# A nanobody against an FMN-binding protein, swap by swap

A proline at the start of a helix, with glutamates nearby and a strand alongside, marks this site on a pyridoxamine 5'-phosphate oxidase-related, FMN-binding protein from Euryarchaeota. Every structure here was modelled, and every verdict on binding is a prediction from those models, not a measurement.

Target: MVKMPTEVRETLEKQWPIPFATASTEGKPNVVFMGILKVKDDETLVFADNFFNKTAANLAENPWASVVCWSKDPRSSYQIKGRVAFAEEGPIFEEMAESVRARKPDLQMRRAVIFKVEEIYEANSGPTAGDRIV

Starting nanobody: EVQLQASGGGFVQPGGSLRLSCAASGATSKIISMGWFRQAPGKEREFVSAIIGLGGTTHYYADSVKGRFTISRDNSKNTVYLQMNSLRAEDTATYYCAWSDLSSSPGIKTYWGQGTQVTVSS

Predicted complex (target, then binder):
């Protein structure tokens, strides 16, 4: 079980837009910017899938995704990796759909992207660069 | 197979209170959410409240019920509760509980209870 440290969560919650990386099973990468992220707890992130194309194709065959977050003050940077599940109904979908409508009333969310936090790495330059935190 | 039993509905006057229960039986694995929806006659089913996340500690409420309803859980009984206070006529609906788990990855599986009727009338 992974528990996201407070400093990672705080850095992630300040991040906008959020880089979101996926890859095909053959390793061809894709990166998009995500506008809406909700941190549900120390091991659960939810993103809105409104406009995925190549990202959706990657996730259909390879559930791994990665996000990064960065802050200038305090200077911090983290890489977060995990596997994705999708919701098209139920409590997660509806709560996230409300969040999307509150920001962009005309946008109907296609599905909720549930990111299970599995690995966290230090991404700042310096002696701890690349170190696994969890 | 997970099966959900919702109970605790009834008839109540405006300003009154009710507590709904939703008990799960069957194999329960990586539960990601537990929540309540409601549907009034002739209306679409709407979200009421949920506990969301693998850690199970974060509580969410629709704006129409914030401050009046409280969601809670008892893991030892595989049960989620909805305490409904300061009830209004517009809260009249069939209340459905819903649980979701990760058993159908990459999709999630959502299980629905049969519903329990709440009627608020003078």
């Amino acid at each position: 079980m992974v528990k996201m440290p407070t400093e990672v969560r705080e850095t992630l919650e300040k991040q906008w837009p959020i880089p979101f990386a996926t890859a095909s099973t053959e390793g061809k990468p894709n990166v998009v910017f995500m506008g809406i992220l909700k941190v549900k707890d120390d091991e659960t992130l939810v993103f809105a899938d409104n406009f995925f194309n190549k990202t959706a194709a990657n996730l259909a065959e390879n559930p791994w995704a990665s996000v990064v977050c960065w802050s200038k003050d305090p200077r911090s940077s983290y890489q977060i990796k995990g596997r994705v599940a999708f919701a098209e109904e139920g409590p997660i979908f509806e709560e996230m759909a409300e969040s999307v409508r509150a920001r962009k009333p005309d946008l109907q969310m296609r599905r909720a992207v549930i990111f299970k936090v599995e690995e966290i790495y230090e991404a700042n330059s310096g002696p701890t660069a690349g170190d696994r935190i969890v | 197979e997970v099966q959900l039993q919702a109970s605790g509905g009834g008839f109540v006057q405006p300003g009154g209170s009710l507590r709904l229960s939703c008990a799960a039986s069957g194999a329960t694995s990586k539960i990601i959410s537990m929540g309540w929806f409601r549907q009034a006659p002739g209306k679409e089913r709407e979200f009421v409240s949920a506990i969301i996340g693998l850690g199970g500690t974060t509580h969410y409420y629709a704006d129409s019920v914030k401050g009046r309803f409280t969601i809670s859980r008892d893991n030892s009984k595989n049960t989620v509760y909805l305490q409904m206070n300061s009830l209004r006529a517009e809260d009249t609906a069939t209340y459905y509980c819903a649980w979701s788990d990760l058993s159908s990855s990459p999709g999630i599986k959502t299980y629905w209870g049969q519903g329990t009727q709440v009627t608020v009338s003078s």

Numbering runs sequentially along each chain, not by an antibody scheme. Initially, the binder's Ser33, Phe37, Phe47, Ala50 and Ala98 surrounded that proline, Pro91, while CDR3 formed backbone hydrogen bonds with target Phe86. Each mutant was compared with its parent, the best design so far.

## 1. G55M and S100N

Combining G55M in CDR2 with S100N in CDR3 made predicted affinity fall sharply. In the parent, Gly55 hydrogen-bonded through its backbone to target Asp41, and Ser100 grazed target Pro91. The mutant could not be placed reliably, leaving the cause unclear, and both swaps were dropped.

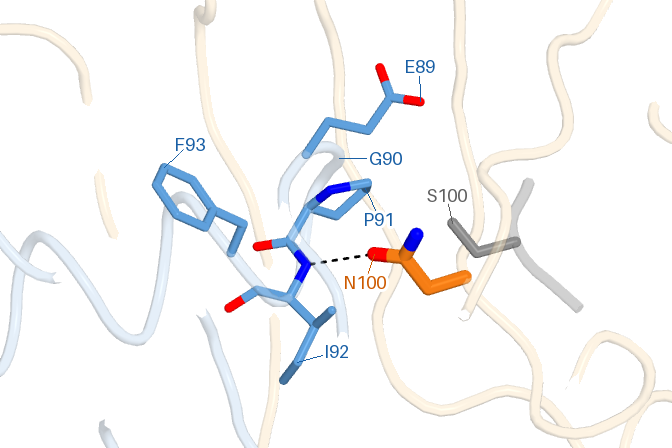
S100N near Gly90, Pro91 and Ile92, with the old side chain gray, the new one orange and target residues blue. Here and below, any dashes link polar atoms that lie close in one sampled model; the text goes by what most predictions agree on, which may be fewer bonds.

## 2. I52R and S100D

With I52R in CDR2 and S100D, the mutant ranked better and became the parent. Ile52 had rested against target Lys40, Ile92 and Glu95; arginine instead formed a salt bridge with Glu95. Asp100 settled against target Gly90, Pro91 and Ile92, hydrogen-bonding to the Ile92 backbone. A carboxylate suits the free amides at a helix start, though either swap could have supplied the gain. Elsewhere, binder Leu54 lost its hydrogen bonds, while Lys30 paired with target Asp41.

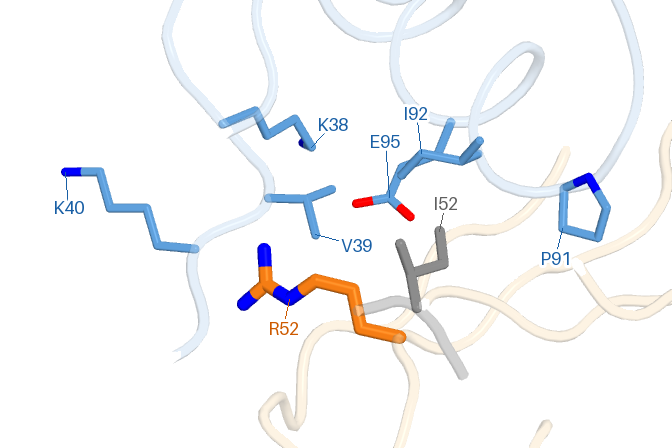
I52R beside target Lys40, Ile92 and Glu95.

## 3. S33W

S33W in CDR1 ranked worse and was discarded. Serine had lain against target Pro91 and Ile92; tryptophan kept Ile92 but traded the proline for Lys40. Binder Lys30 also lost its salt bridges to target Asp41 and Glu43, suggesting that the large ring displaced the loop.

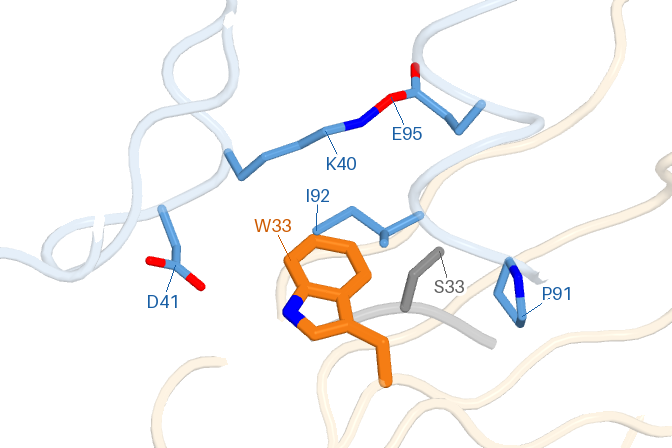
S33W among target Lys40, Pro91 and Ile92.

## 4. A50L

Predicted affinity fell with A50L in CDR2. Alanine had only brushed target Pro91, whereas leucine pressed against both Pro91 and Glu95. The extra contact did not pay, perhaps because a bulky hydrocarbon crowded the glutamate's charge. Alanine stayed.

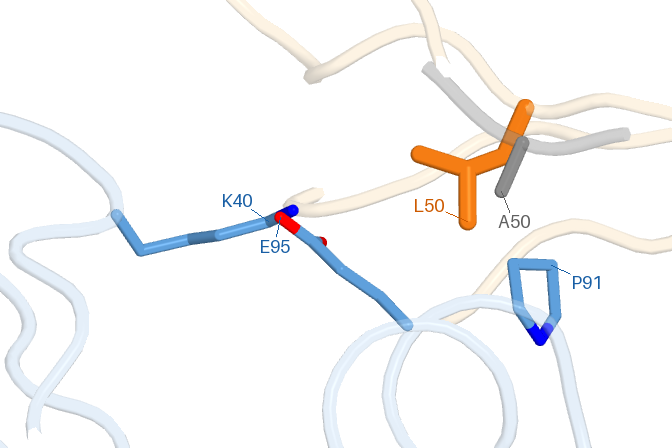
A50L facing target Pro91 and Glu95.

## 5. G35R and G56N

The mutant carrying G35R in CDR1 and G56N in CDR2 ranked far worse and was abandoned. Gly35 had just reached target Pro91, while Gly56 had no stable partner. No dependable complex emerged. Arginine may have lacked room beside the proline, but it was not tested alone.

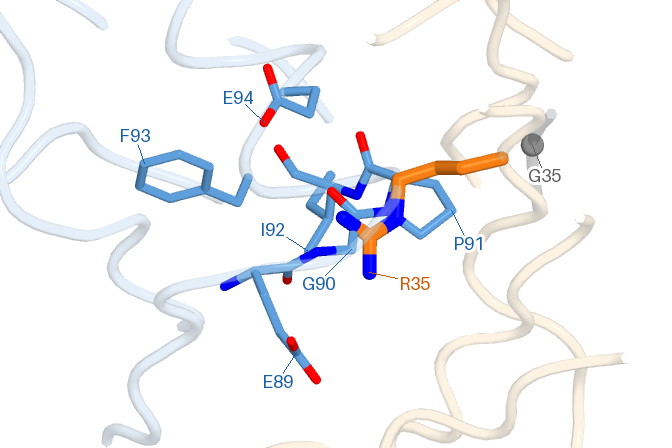
G35R laid onto the parent's pose, near target Gly90, Pro91 and Glu94.

## 6. P106T

P106T in CDR3 raised predicted affinity and was carried forward. Proline had skimmed target Ala85 and Lys116, and threonine touched Val84, Ala85 and Phe86 just as lightly. The benefit may have been indirect: binder Ile108 gained contact with target Phe86, and binder Phe47 with Pro91 and Glu95. Removing the proline ring possibly let the loop lie more comfortably along the strand.

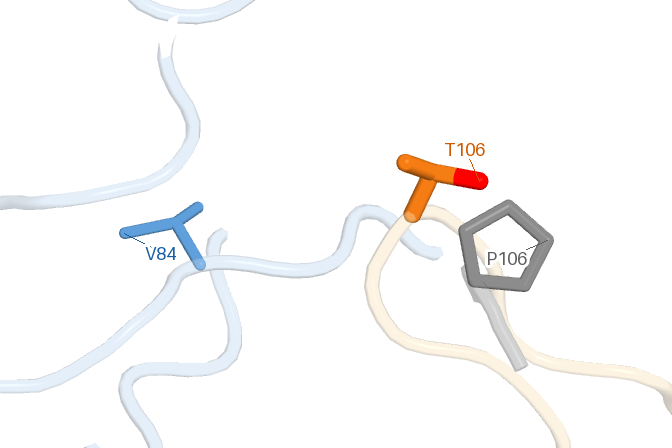
P106T next to target Val84.

## 7. T58S

T58S in CDR2 left the ranking essentially unchanged. Threonine had no persistent contact in this parent, and serine only grazed target Glu95, so the methyl group seemed unimportant. The parent stood.

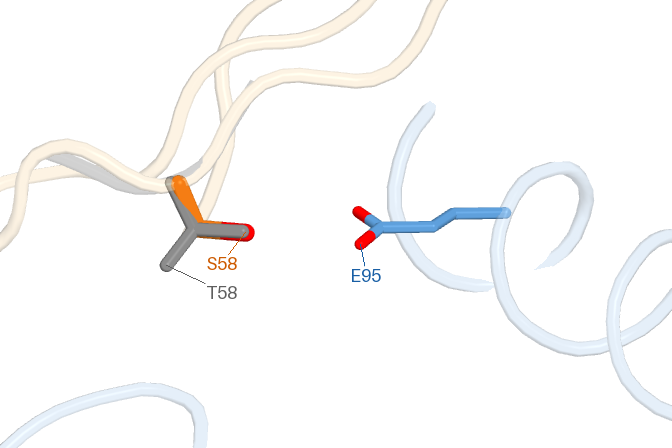
T58S near target Glu95.

## 8. R52P and G107R

When R52P in CDR2 was paired with G107R in CDR3, predicted affinity rose, and both were kept. Arg52 had bridged to target Glu95 but also lay against the like-charged Lys40. Proline gave up both the bridge and that likely repulsion, scarcely touching Lys40. Arg107 formed a salt bridge with target Glu88, where glycine had merely brushed Ala85. Binder Ser33 and the Ile32 backbone also gained hydrogen bonds, to target Glu95 and Lys40 respectively. The credit could not be divided between the swaps.

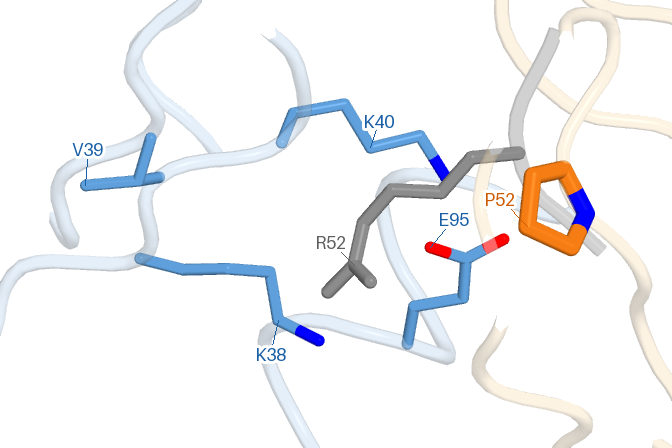
R52P beside target Lys40 and Glu95.

## 9. T58S

On the new parent, T58S again ranked about level and was not adopted. Neither side chain engaged the target consistently, and a lost contact between binder Ala50 and target Pro91 carried no evident cost.

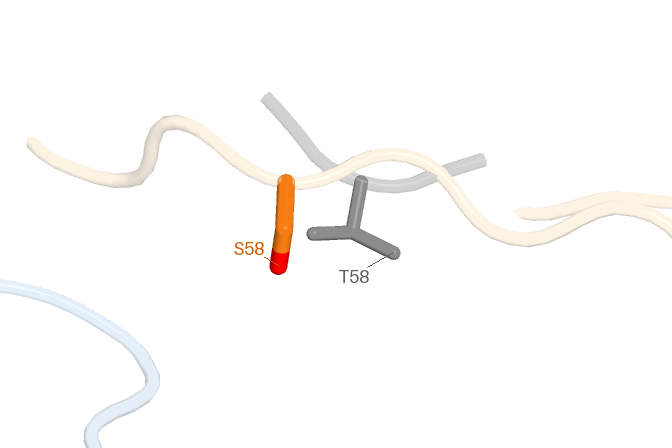
T58S, with no target residue close enough to draw.

## 10. G56E and T58S

Together, G56E and T58S in CDR2 held predicted affinity steady, so the parent remained. Position 58 stayed free, while Glu56, unlike glycine, reached target Lys40 and formed a salt bridge. It also approached target Glu95, and that repulsion may have cancelled the attraction.

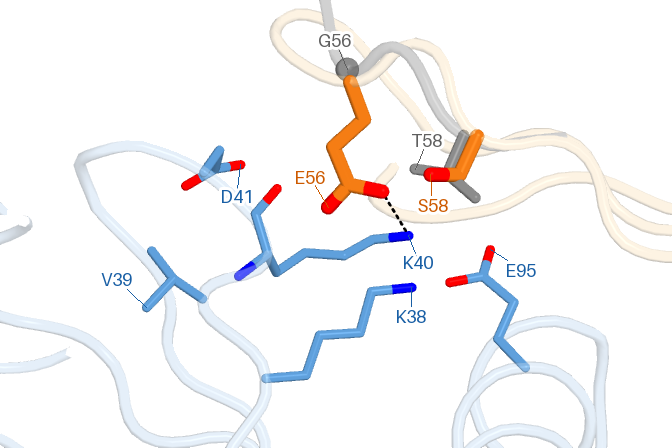
G56E and T58S with target Lys38, Lys40 and Glu95.

## 11. I51K

The CDR2 swap I51K made no appreciable difference to the ranking and was left behind. A glancing contact with target Glu95 gave way to one with Lys40, probably too faint for the new charge to matter.

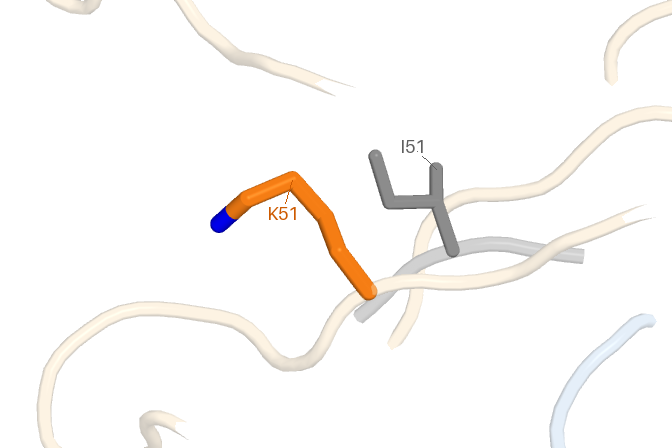
I51K, with no target residue within drawing range.

## 12. D100I and T106V

D100I and T106V, both in CDR3, sent predicted affinity steeply down and were rejected. The parent's Asp100 hydrogen-bonded to the backbone of target Ile92, and its Thr106 by now paired backbone to backbone with target Phe86. The mutant had no trustworthy placement. Isoleucine cannot make the aspartate's bond, a plausible cause, although valine may have contributed.

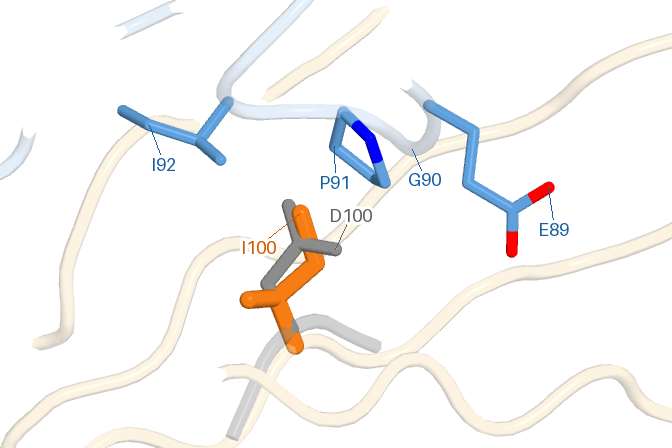
D100I laid onto the parent's pose, by target Gly90, Pro91 and Ile92.

## 13. G53K and T58S

The CDR2 pair G53K and T58S roughly tied with the parent, which was retained. Neither position held a lasting contact before or after. Binder Ser33 gained a hydrogen bond to target Lys40 while binder Lys30 lost its bridge to Glu43, perhaps an even trade.

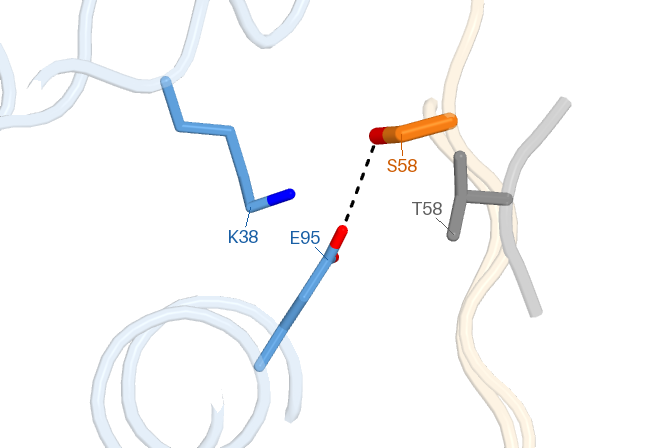
T58S with target Lys38 and Glu95.

## 14. I108P

I108P in CDR3 ranked far worse and was not kept. Isoleucine had covered target Ala85, Phe86, Ala87 and Ile114 and shared a backbone hydrogen bond with Phe86. Proline, which has no amide hydrogen, retained only the Ala87 and Ile114 contacts. Binder Thr106 lost its bond to Phe86 too, so broken strand pairing was the likely cause.

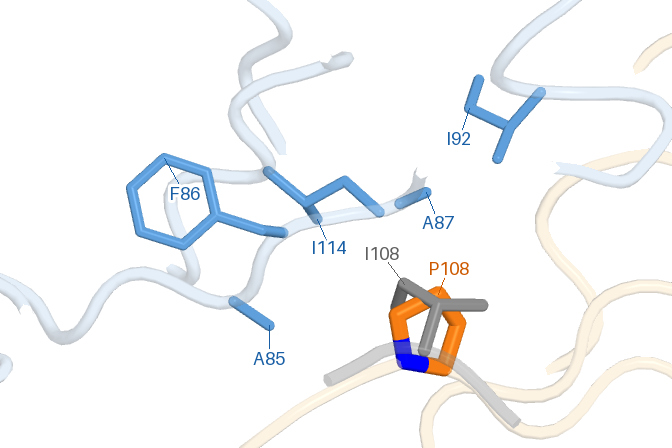
I108P against target Phe86, Ala87 and Ile114.

## 15. A50S

Predicted affinity hardly moved with A50S in CDR2, and the parent kept alanine. Serine hydrogen-bonded to target Glu95 but gave up alanine's contact with Pro91, and binder Ile32 lost its bond to target Lys40. Set beside leucine's result, this suggested that small size mattered more here than polarity.

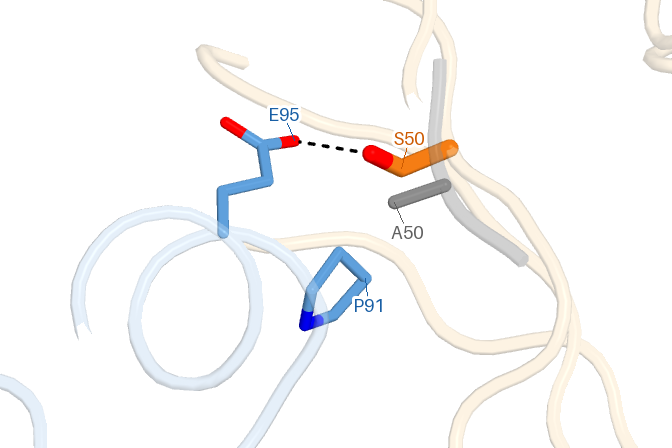
A50S beside target Pro91 and Glu95.

## What this target wants

The best design was mutant 8, which ranked far better than the start and had a confidently modelled interface. Its net swaps were I52P, S100D, P106T and G107R.

Final nanobody: EVQLQASGGGFVQPGGSLRLSCAASGATSKIISMGWFRQAPGKEREFVSAIPGLGGTTHYYADSVKGRFTISRDNSKNTVYLQMNSLRAEDTATYYCAWDDLSSSTRIKTYWGQGTQVTVSS

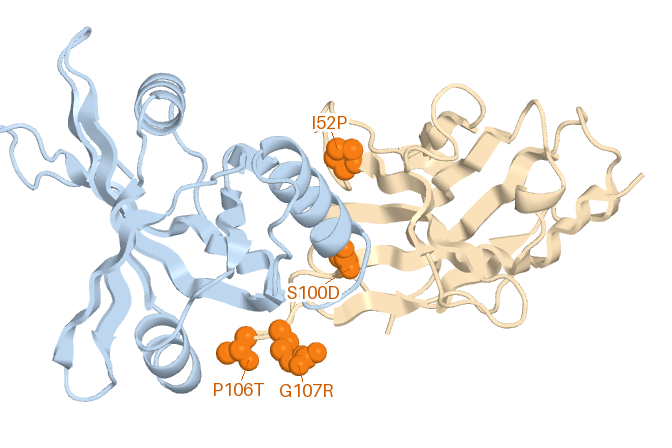
The final complex, with the target pale blue, the binder pale orange and side chains differing from the start as orange spheres.

The predictions favored a close fit around target Pro91, with small binder residues at 33 and 50, and probably 35, alongside Phe37 and Ala98. They also appeared to favor aspartate at 100, bonded to the start of the helix, though that swap was never isolated.

Along the target's Phe86 strand, the preferred binder had threonine rather than proline at 106 and a hydrophobic residue with a free backbone amide, isoleucine, at 108. Binder Arg107, facing target Glu88, was favored in combination with Pro52.

Swaps at binder positions 51, 53 and 58 offered little, as did a charge at 56 between target Lys40 and Glu95. The predictions argued against bulk at 33 or 50, proline at 108, and making 100 and 106 hydrophobic together.